A phenylalanine on a loop, with a glycine next to it, offers both an aromatic ring and accessible backbone at this site on a MoaD/ThiS family protein from Planctomycetota. All structures and binding outcomes here are computed, so experiments might show something different.

Target sequence: MVFRVLIFGSLAHELSCASIAVDVPDNASVRDVNEALAASHPHKATFFRGARLAVNHSFRSADALLRAGDEIALVELVGGG

Starting minibinder, 73 residues: GEEEEEIFTAEEIAEIREFYMRVLGIVLEKIEDPDDRELAIRLIEMLEKQKFSKKDFRRLIRFIEKVLEKLEQ

Here is the predicted structure of the unmutated complex.
């Protein structure tokens, strides 16, 4: 499954994009998305592993299962500066 | 009509930011679900503490509107 993770604010500016595409297995969890983000952006891996993700406009646990068509957004302030 | 650019002026961005911070703050007091409360708090913090291009700001407002719509269900 491919998801486009919406990003906003300073993160969107830093990466010069509105979303990050990740490829995860069928039956993937939210945690699998965090890990895919970290793998594709190793410089920010700790941030991506720790970020909370909204699924269909509600925060979901890392163990929550994803379905094709779910809308995923990273709603976290970029720290460290 | 004419082709219209949906570009907010700097003053419009400030007014819209203040409006949605106020709305989210009011809704926050009514939310019982802790995950929904956390999301509302994060959105208030993004509006307050981060800078946005006009395009990025429009995308964030659209996302906030969907969050608010879901909370009214």
């Amino acid at each position: 499954m491919v998801f486009r993770v919406l990003i906003f604010g300073s993160l969107a500016h830093e990466l010069s994009c509105a979303s990050i595409a990740v490829d995860v297995p069928d039956n993937a969890s939210v945690r699998d998305v965090n890990e895919a983000l970290a793998a594709s952006h190793p410089h920010k891996a700790t941030f991506f592993r720790g970020a909370r993700l909204a699924v269909n406009h509600s925060f979901r646990s890392a163990d929550a299962l994803l379905r094709a068509g779910d809308e995923i957004a990273l709603v976290e302030l970029v720290g460290g500066g | 009509g004419e082709e219209e650019e949906e570009i907010f002026t700097a003053e419009e961005i400030a007014e819209i930011r203040e409006f949605y911070m106020r709305v989210l703050g009011i809704v926050l007091e009514k939310i019982e679900d802790p995950d929904d409360r956390e999301l509302a708090i994060r959105l208030i913090e993004m509006l307050e503490k981060q800078k946005f291009s006009k395009k990025d700001f429009r995308r964030l407002i659209r996302f906030i509107e969907k969050v608010l719509e879901k909370l009214e269900q």

That phenylalanine is the target's Phe8, met by binder Met46 from helix 2 and Arg59, Leu60 and Phe63 from helix 3. Helix 2 also covers target Phe59, Val75 and Leu77 and forms salt bridges with Arg52 and Glu76, while helix 3 runs past target His57. Every replacement is made in the binder, on the current lead, which at first is the starting sequence.

What does Arg59→Met + Lys70→Leu, both in helix 3, do to predicted binding?

It is greatly reduced. In the lead, Arg59 hydrogen-bonds to the backbone of target Ile7 and Ala18, and Lys70 to target Ser58 and the backbone of Asn56. Nonpolar side chains cannot donate these bonds, a possible cause, although the design has no reliable pose to inspect.

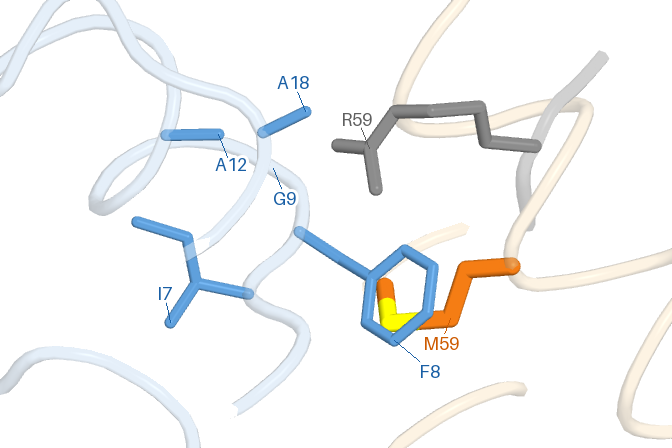
Arg59→Met laid onto the lead's pose, with the old side chain gray, the new one orange, and target Ile7, Phe8 and Ala18 among the blue residues. These views use one predicted model apiece and draw its polar contacts as dashes; the text follows the consensus of the predictions, so the two can differ.

How does Leu39→Trp + Leu60→Met, in helices 2 and 3, compare with the current lead?

It ranks far worse. Trp39 keeps leucine's contacts with target Phe59 and Val75 and adds Ala54, while Met60 stays on target Phe8. However, target Arg52 loses its salt bridge to binder Asp35 and lies near the similarly charged binder Arg42. The bulky indole may disturb the charge pairing around it.

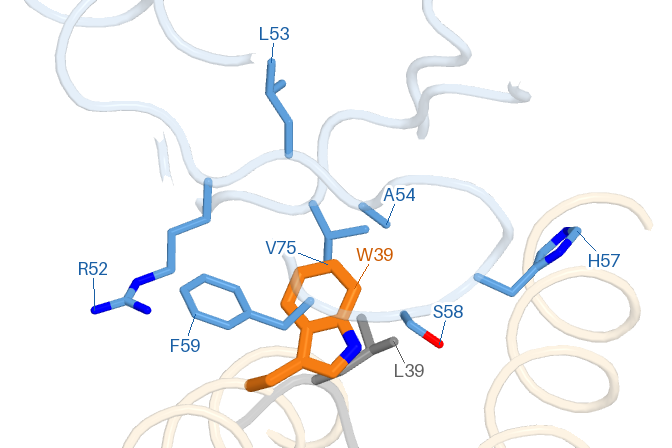
Leu39→Trp beside target Arg52, Ala54, Phe59 and Val75.

Is Leu43→Phe + Lys49→Tyr, along helix 2, helpful or harmful?

The pair is predicted to be very harmful. Leu43 originally rests on target Val75, whereas Lys49 only grazes Leu77. A ring at position 43 might crowd the interface, but the design's placement is too uncertain to tell.

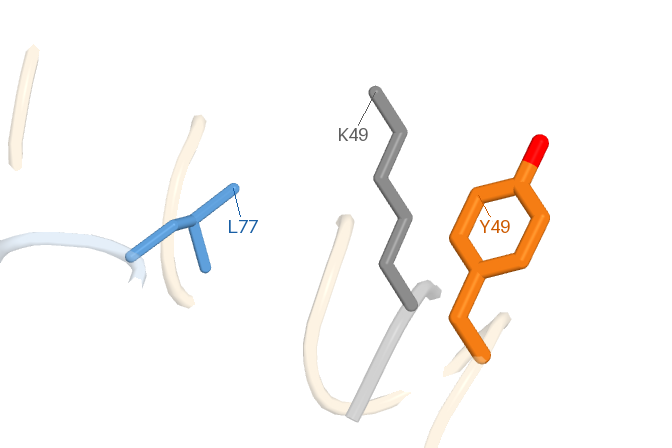
Lys49→Tyr superimposed on the lead's pose, near target Leu77.

What follows from Gln50→Phe + Arg59→Trp, in the loop after helix 2 and in helix 3?

The modelled interaction gets much weaker. Phe50 lies against target Gly9 and Ser10 but lacks glutamine's hydrogen bond to the Ser10 backbone. Trp59 gives up arginine's backbone bonds and settles among target Phe8, Ala54, His57, Ala73 and Val75, bonding to His57. Binder Phe52, Leu60 and Phe63 all leave Phe8, suggesting that the new contacts displace better ones.

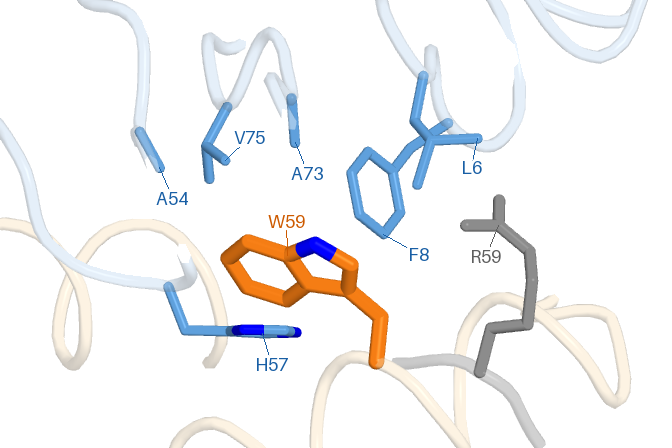
Arg59→Trp among target Phe8, His57 and Val75, with the earlier binder laid onto the new pose.

Where does Glu38→Phe + Leu39→Phe, at neighbouring helix 2 positions, rank?

It ranks worse than the lead. Both rings retain contact with target Phe59, and Phe39 keeps Val75 while reaching Ala54, His57 and Ser58. Binder Glu45 loses target Leu77. The wider packing does not explain the result, though removing a negative charge near target Arg52 may contribute.

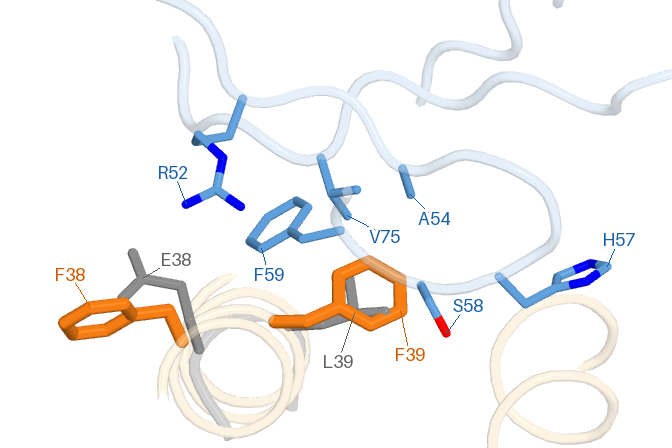
Glu38→Phe + Leu39→Phe with target Arg52, His57, Phe59 and Val75.

How does the design with Met46→Ser + Leu60→Lys, in helices 2 and 3, fare?

It is a poorer predicted binder. Both positions still touch target Phe8, and Lys60 adds a bond to the target's Ile7 backbone, but the short serine misses Leu77. The salt bridge to target Glu76 and the bond to Ser10 also disappear. Polar side chains probably cover Phe8 less well than the hydrophobic originals.

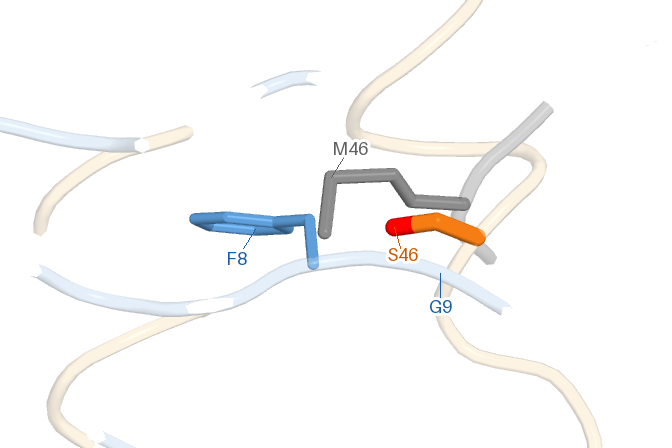
Met46→Ser by target Phe8 and Gly9, with the earlier binder fitted to the new pose.

What is the effect of Asp36→Ser in helix 2 together with Arg59→Ile?

Predicted binding is reduced. Asp36 merely brushes target Ser58, and serine makes no lasting contact. Ile59 keeps target Phe8 but loses the backbone bonds to Ile7 and Ala18. Leaving those bonds without a substitute seems the likelier cost.

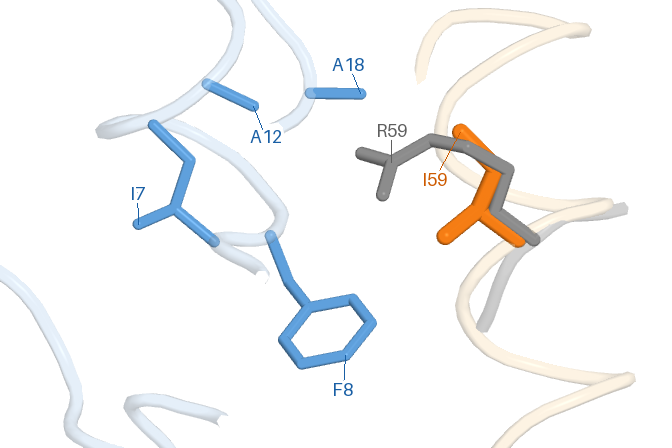
Arg59→Ile facing target Ile7, Phe8, Ala12 and Ala18.

Does Leu43→Asn + Lys51→Asn, in helix 2 and the following loop, rank better or worse?

It ranks far worse. Leu43 supplies a hydrophobic partner for target Val75, while Lys51 hardly reaches Gly9 and Ser10. An amide may be costly to bury against valine, but no dependable complex emerges to support that reading.

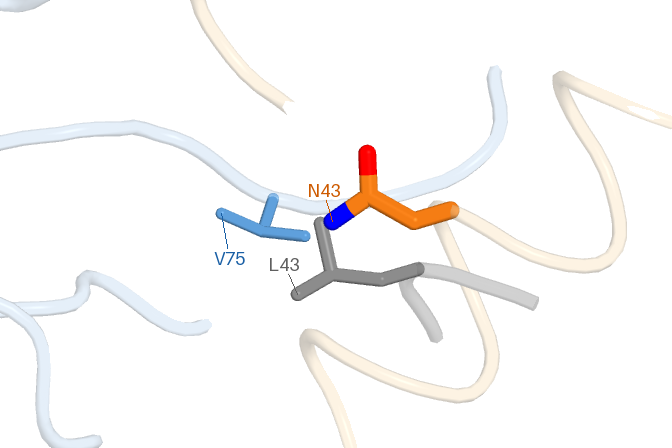
Leu43→Asn overlaid on the lead's pose, next to target Val75.

What happens with Asp35→Glu + Arg42→Ser, both in helix 2?

The modelled interaction becomes far weaker. In the lead, Asp35 pairs with target Arg52, and Arg42 pairs with Glu76 while leaning on Phe59. Lengthening the acid and removing the base could upset both salt bridges, but without a trustworthy pose the blame cannot be assigned.

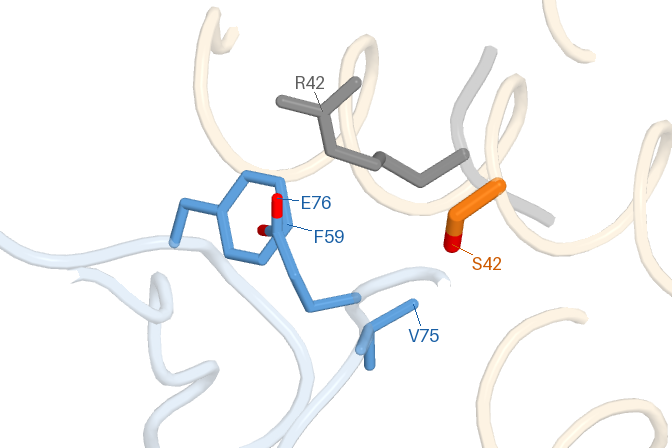
Arg42→Ser placed on the lead's pose, with target Phe59, Val75 and Glu76.

How does predicted binding respond to Glu45→Arg + Lys66→Leu, in helices 2 and 3?

It is reduced. Arg45 still lies against target Leu77 and Leu66 against His57, and some packing is gained elsewhere. The contacts offer no clear explanation.

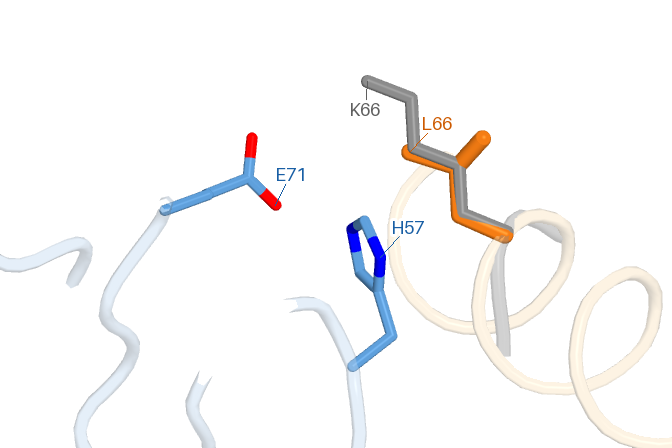
Lys66→Leu near target His57 and Glu71.

What comes of Asp56→Asn + Lys70→Arg, toward opposite ends of helix 3?

Predicted binding is improved, and this design becomes the current lead. Asp56 only skims target Ala12, whereas the binder's new Asn56 hydrogen-bonds to the backbone of target Ile7 and Gly9 and rests on Phe8. Unlike a carboxylate, an amide can donate bonds to backbone carbonyls, and it appears to take over from binder Arg59, whose backbone bonds vanish. Arg70 keeps the bond to target Ser58, adds packing there, and bonds to the backbone of target His57 in place of Asn56. Either replacement, or both, could supply the gain.

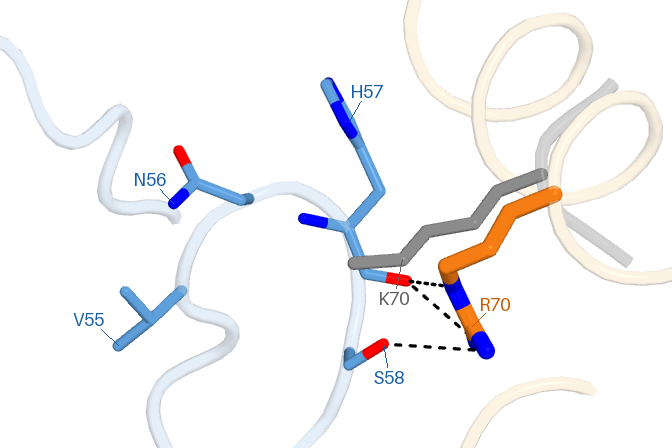
Lys70→Arg alongside target Asn56, His57 and Ser58.

How does Asp35→Leu + Gln50→Pro compare with this lead?

It is a poorer predicted binder. Leu35 stays against target Phe59 but cannot form the salt bridge with Arg52. Pro50 loses glutamine's packing on target Gly9 and Leu77 and its bond to the Ser10 backbone, and binder Asn56 lets go of target Ile7. The missing polar links plausibly account for the decline.

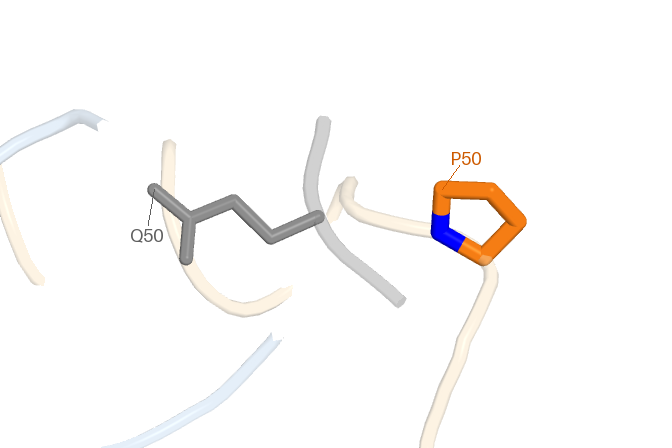
Gln50→Pro with the earlier binder laid onto the new pose and no target residue near enough to draw.

Is Arg42→Lys + Arg70→Ala helpful, harmless or harmful?

It is predicted to be harmful. Lys42 preserves the salt bridge to target Glu76, but not the bond that arginine makes to the Val75 backbone in this lead. Ala70 cannot keep the bonds to target His57 and Ser58, and binder Asn56 loses target Ile7 and Phe8. Stripping position 70 may matter, though its effect is not isolated.

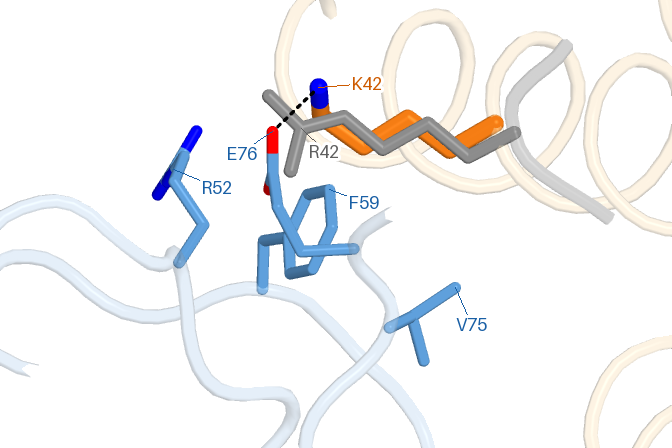
Arg42→Lys amid target Arg52, Phe59, Val75 and Glu76.

What does Asn56→Lys + Arg59→Lys, in helix 3, do to the modelled interaction?

It gets weaker. Lys59 touches target Ala18 just as arginine does, but Lys56 trades the contacts with target Ile7, Phe8 and Gly9 for packing on Ala12. This suggests that a compact amide fits the loop's backbone better than a long, flexible amine.

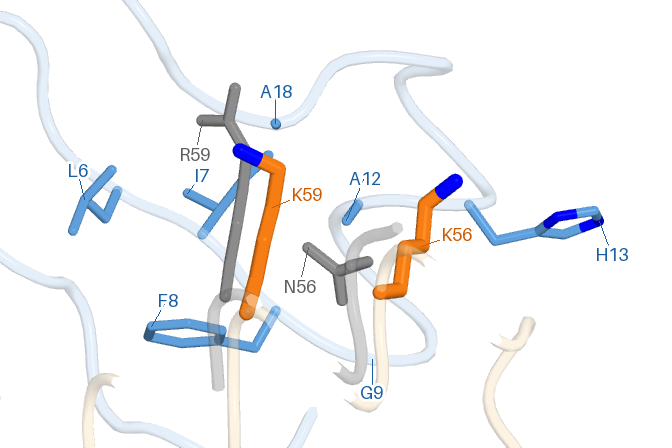
Asn56→Lys + Arg59→Lys opposite target Ile7, Phe8, Gly9, Ala12 and Ala18.

Where does Glu38→Asn + Leu39→Tyr leave the design?

It ranks far worse than the lead. Both original helix 2 residues lie on target Phe59, and Leu39 also meets Val75. The new design cannot be placed with confidence, but the result fits the tryptophan and phenylalanine designs in hinting that position 39 accommodates rings poorly.

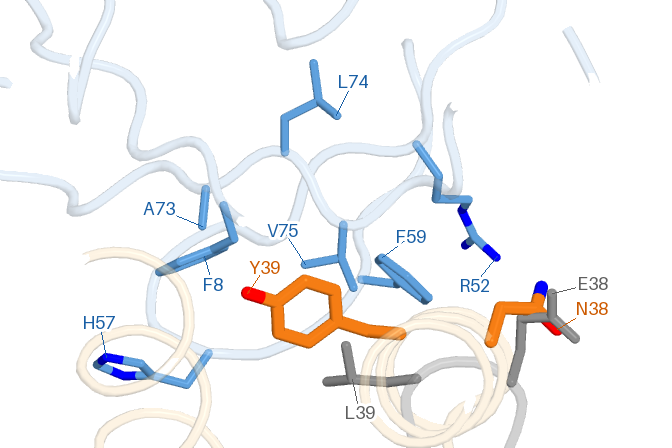
Glu38→Asn + Leu39→Tyr laid onto the lead's pose, near target Arg52, His57, Phe59 and Val75.

What is the outcome of Ile7→Ser + Arg42→Gly, in an early binder loop and helix 2?

Predicted binding is reduced. Binder position 7 has no persistent target contact in either form. Gly42 gives up the salt bridge to target Glu76 and scarcely reaches Val75, while binder Glu45 and Gln50 come off target Leu77. Glycine's flexibility may also destabilize the helix.

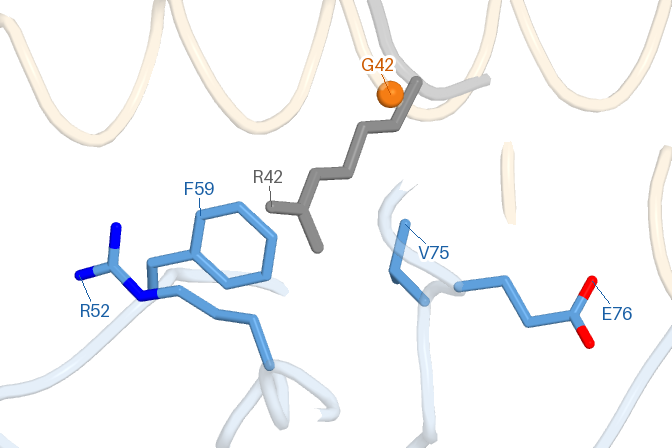
Arg42→Gly with target Arg52, Phe59, Val75 and Glu76.

How does Arg42→Ser + Leu60→Phe, in helices 2 and 3, fare?

It is a better predicted binder and becomes the current lead. Phe60 meets target Phe8 as leucine does, now offering ring against ring. Ser42 loses arginine's salt bridge and backbone bond, and its neighbours rearrange. Binder Glu38 reaches target Leu77, Glu45 moves from Leu77 to target Val78, Gln50 trades Leu77 for a bond to target Glu76, and Leu43 leaves target Val75. Since the other designs replacing Arg42 rank worse, Phe60 is a plausible source of the gain, but neither replacement is tested alone.

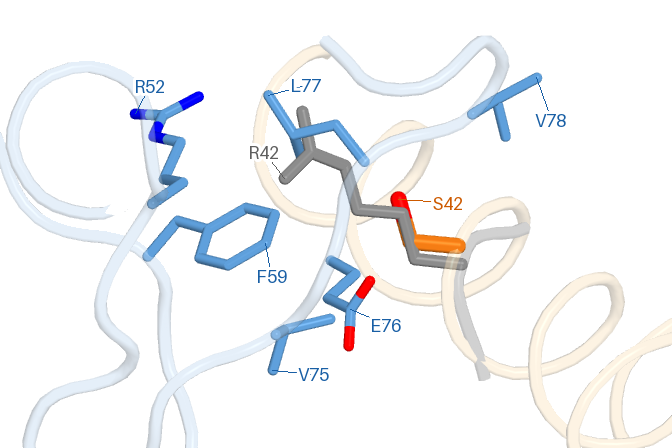
Arg42→Ser near target Val75, Glu76, Leu77 and Val78.

This design is the best overall and ranks better than the start, carrying Arg42→Ser + Asp56→Asn + Leu60→Phe + Lys70→Arg. Its interface is predicted with confidence.

Final sequence: GEEEEEIFTAEEIAEIREFYMRVLGIVLEKIEDPDDRELAISLIEMLEKQKFSKKNFRRFIRFIEKVLERLEQ

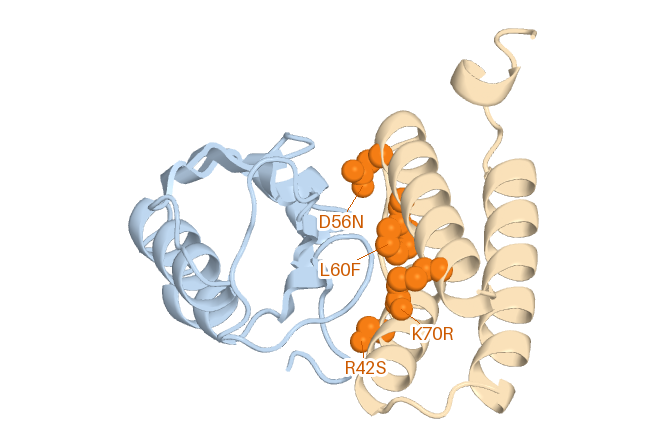
The final complex, with the target pale blue, the binder pale orange and the side chains that differ from the start as orange spheres.

The predictions favor a binder that surrounds target Phe8 with hydrophobic side chains, here Met46, Phe52, Phe60 and Phe63. That surface continues over target Val75 and Phe59, where the moderate bulk of binder Leu39 appears to suit, and onto target His57 through binder Phe63, Lys66 and Val67.

Around it, they favor polar groups with the reach to meet the target's loops: an amide at binder position 56 for the Ile7 and Gly9 backbone, glutamine at 50 for Ser10, and arginine at 70 for His57 and Ser58. Acids at binder positions 35 and 38 complement target Arg52, whereas the salt bridge to Glu76 can be spared in at least one setting. Because the replacements come in pairs, the warnings are inferences: avoid rings at binder position 39, replacing Leu43 with a ring or an amide, polar residues at 46 and 60, and removing hydrogen bonds to the loops around target Phe8 and His57 with nothing to take their place.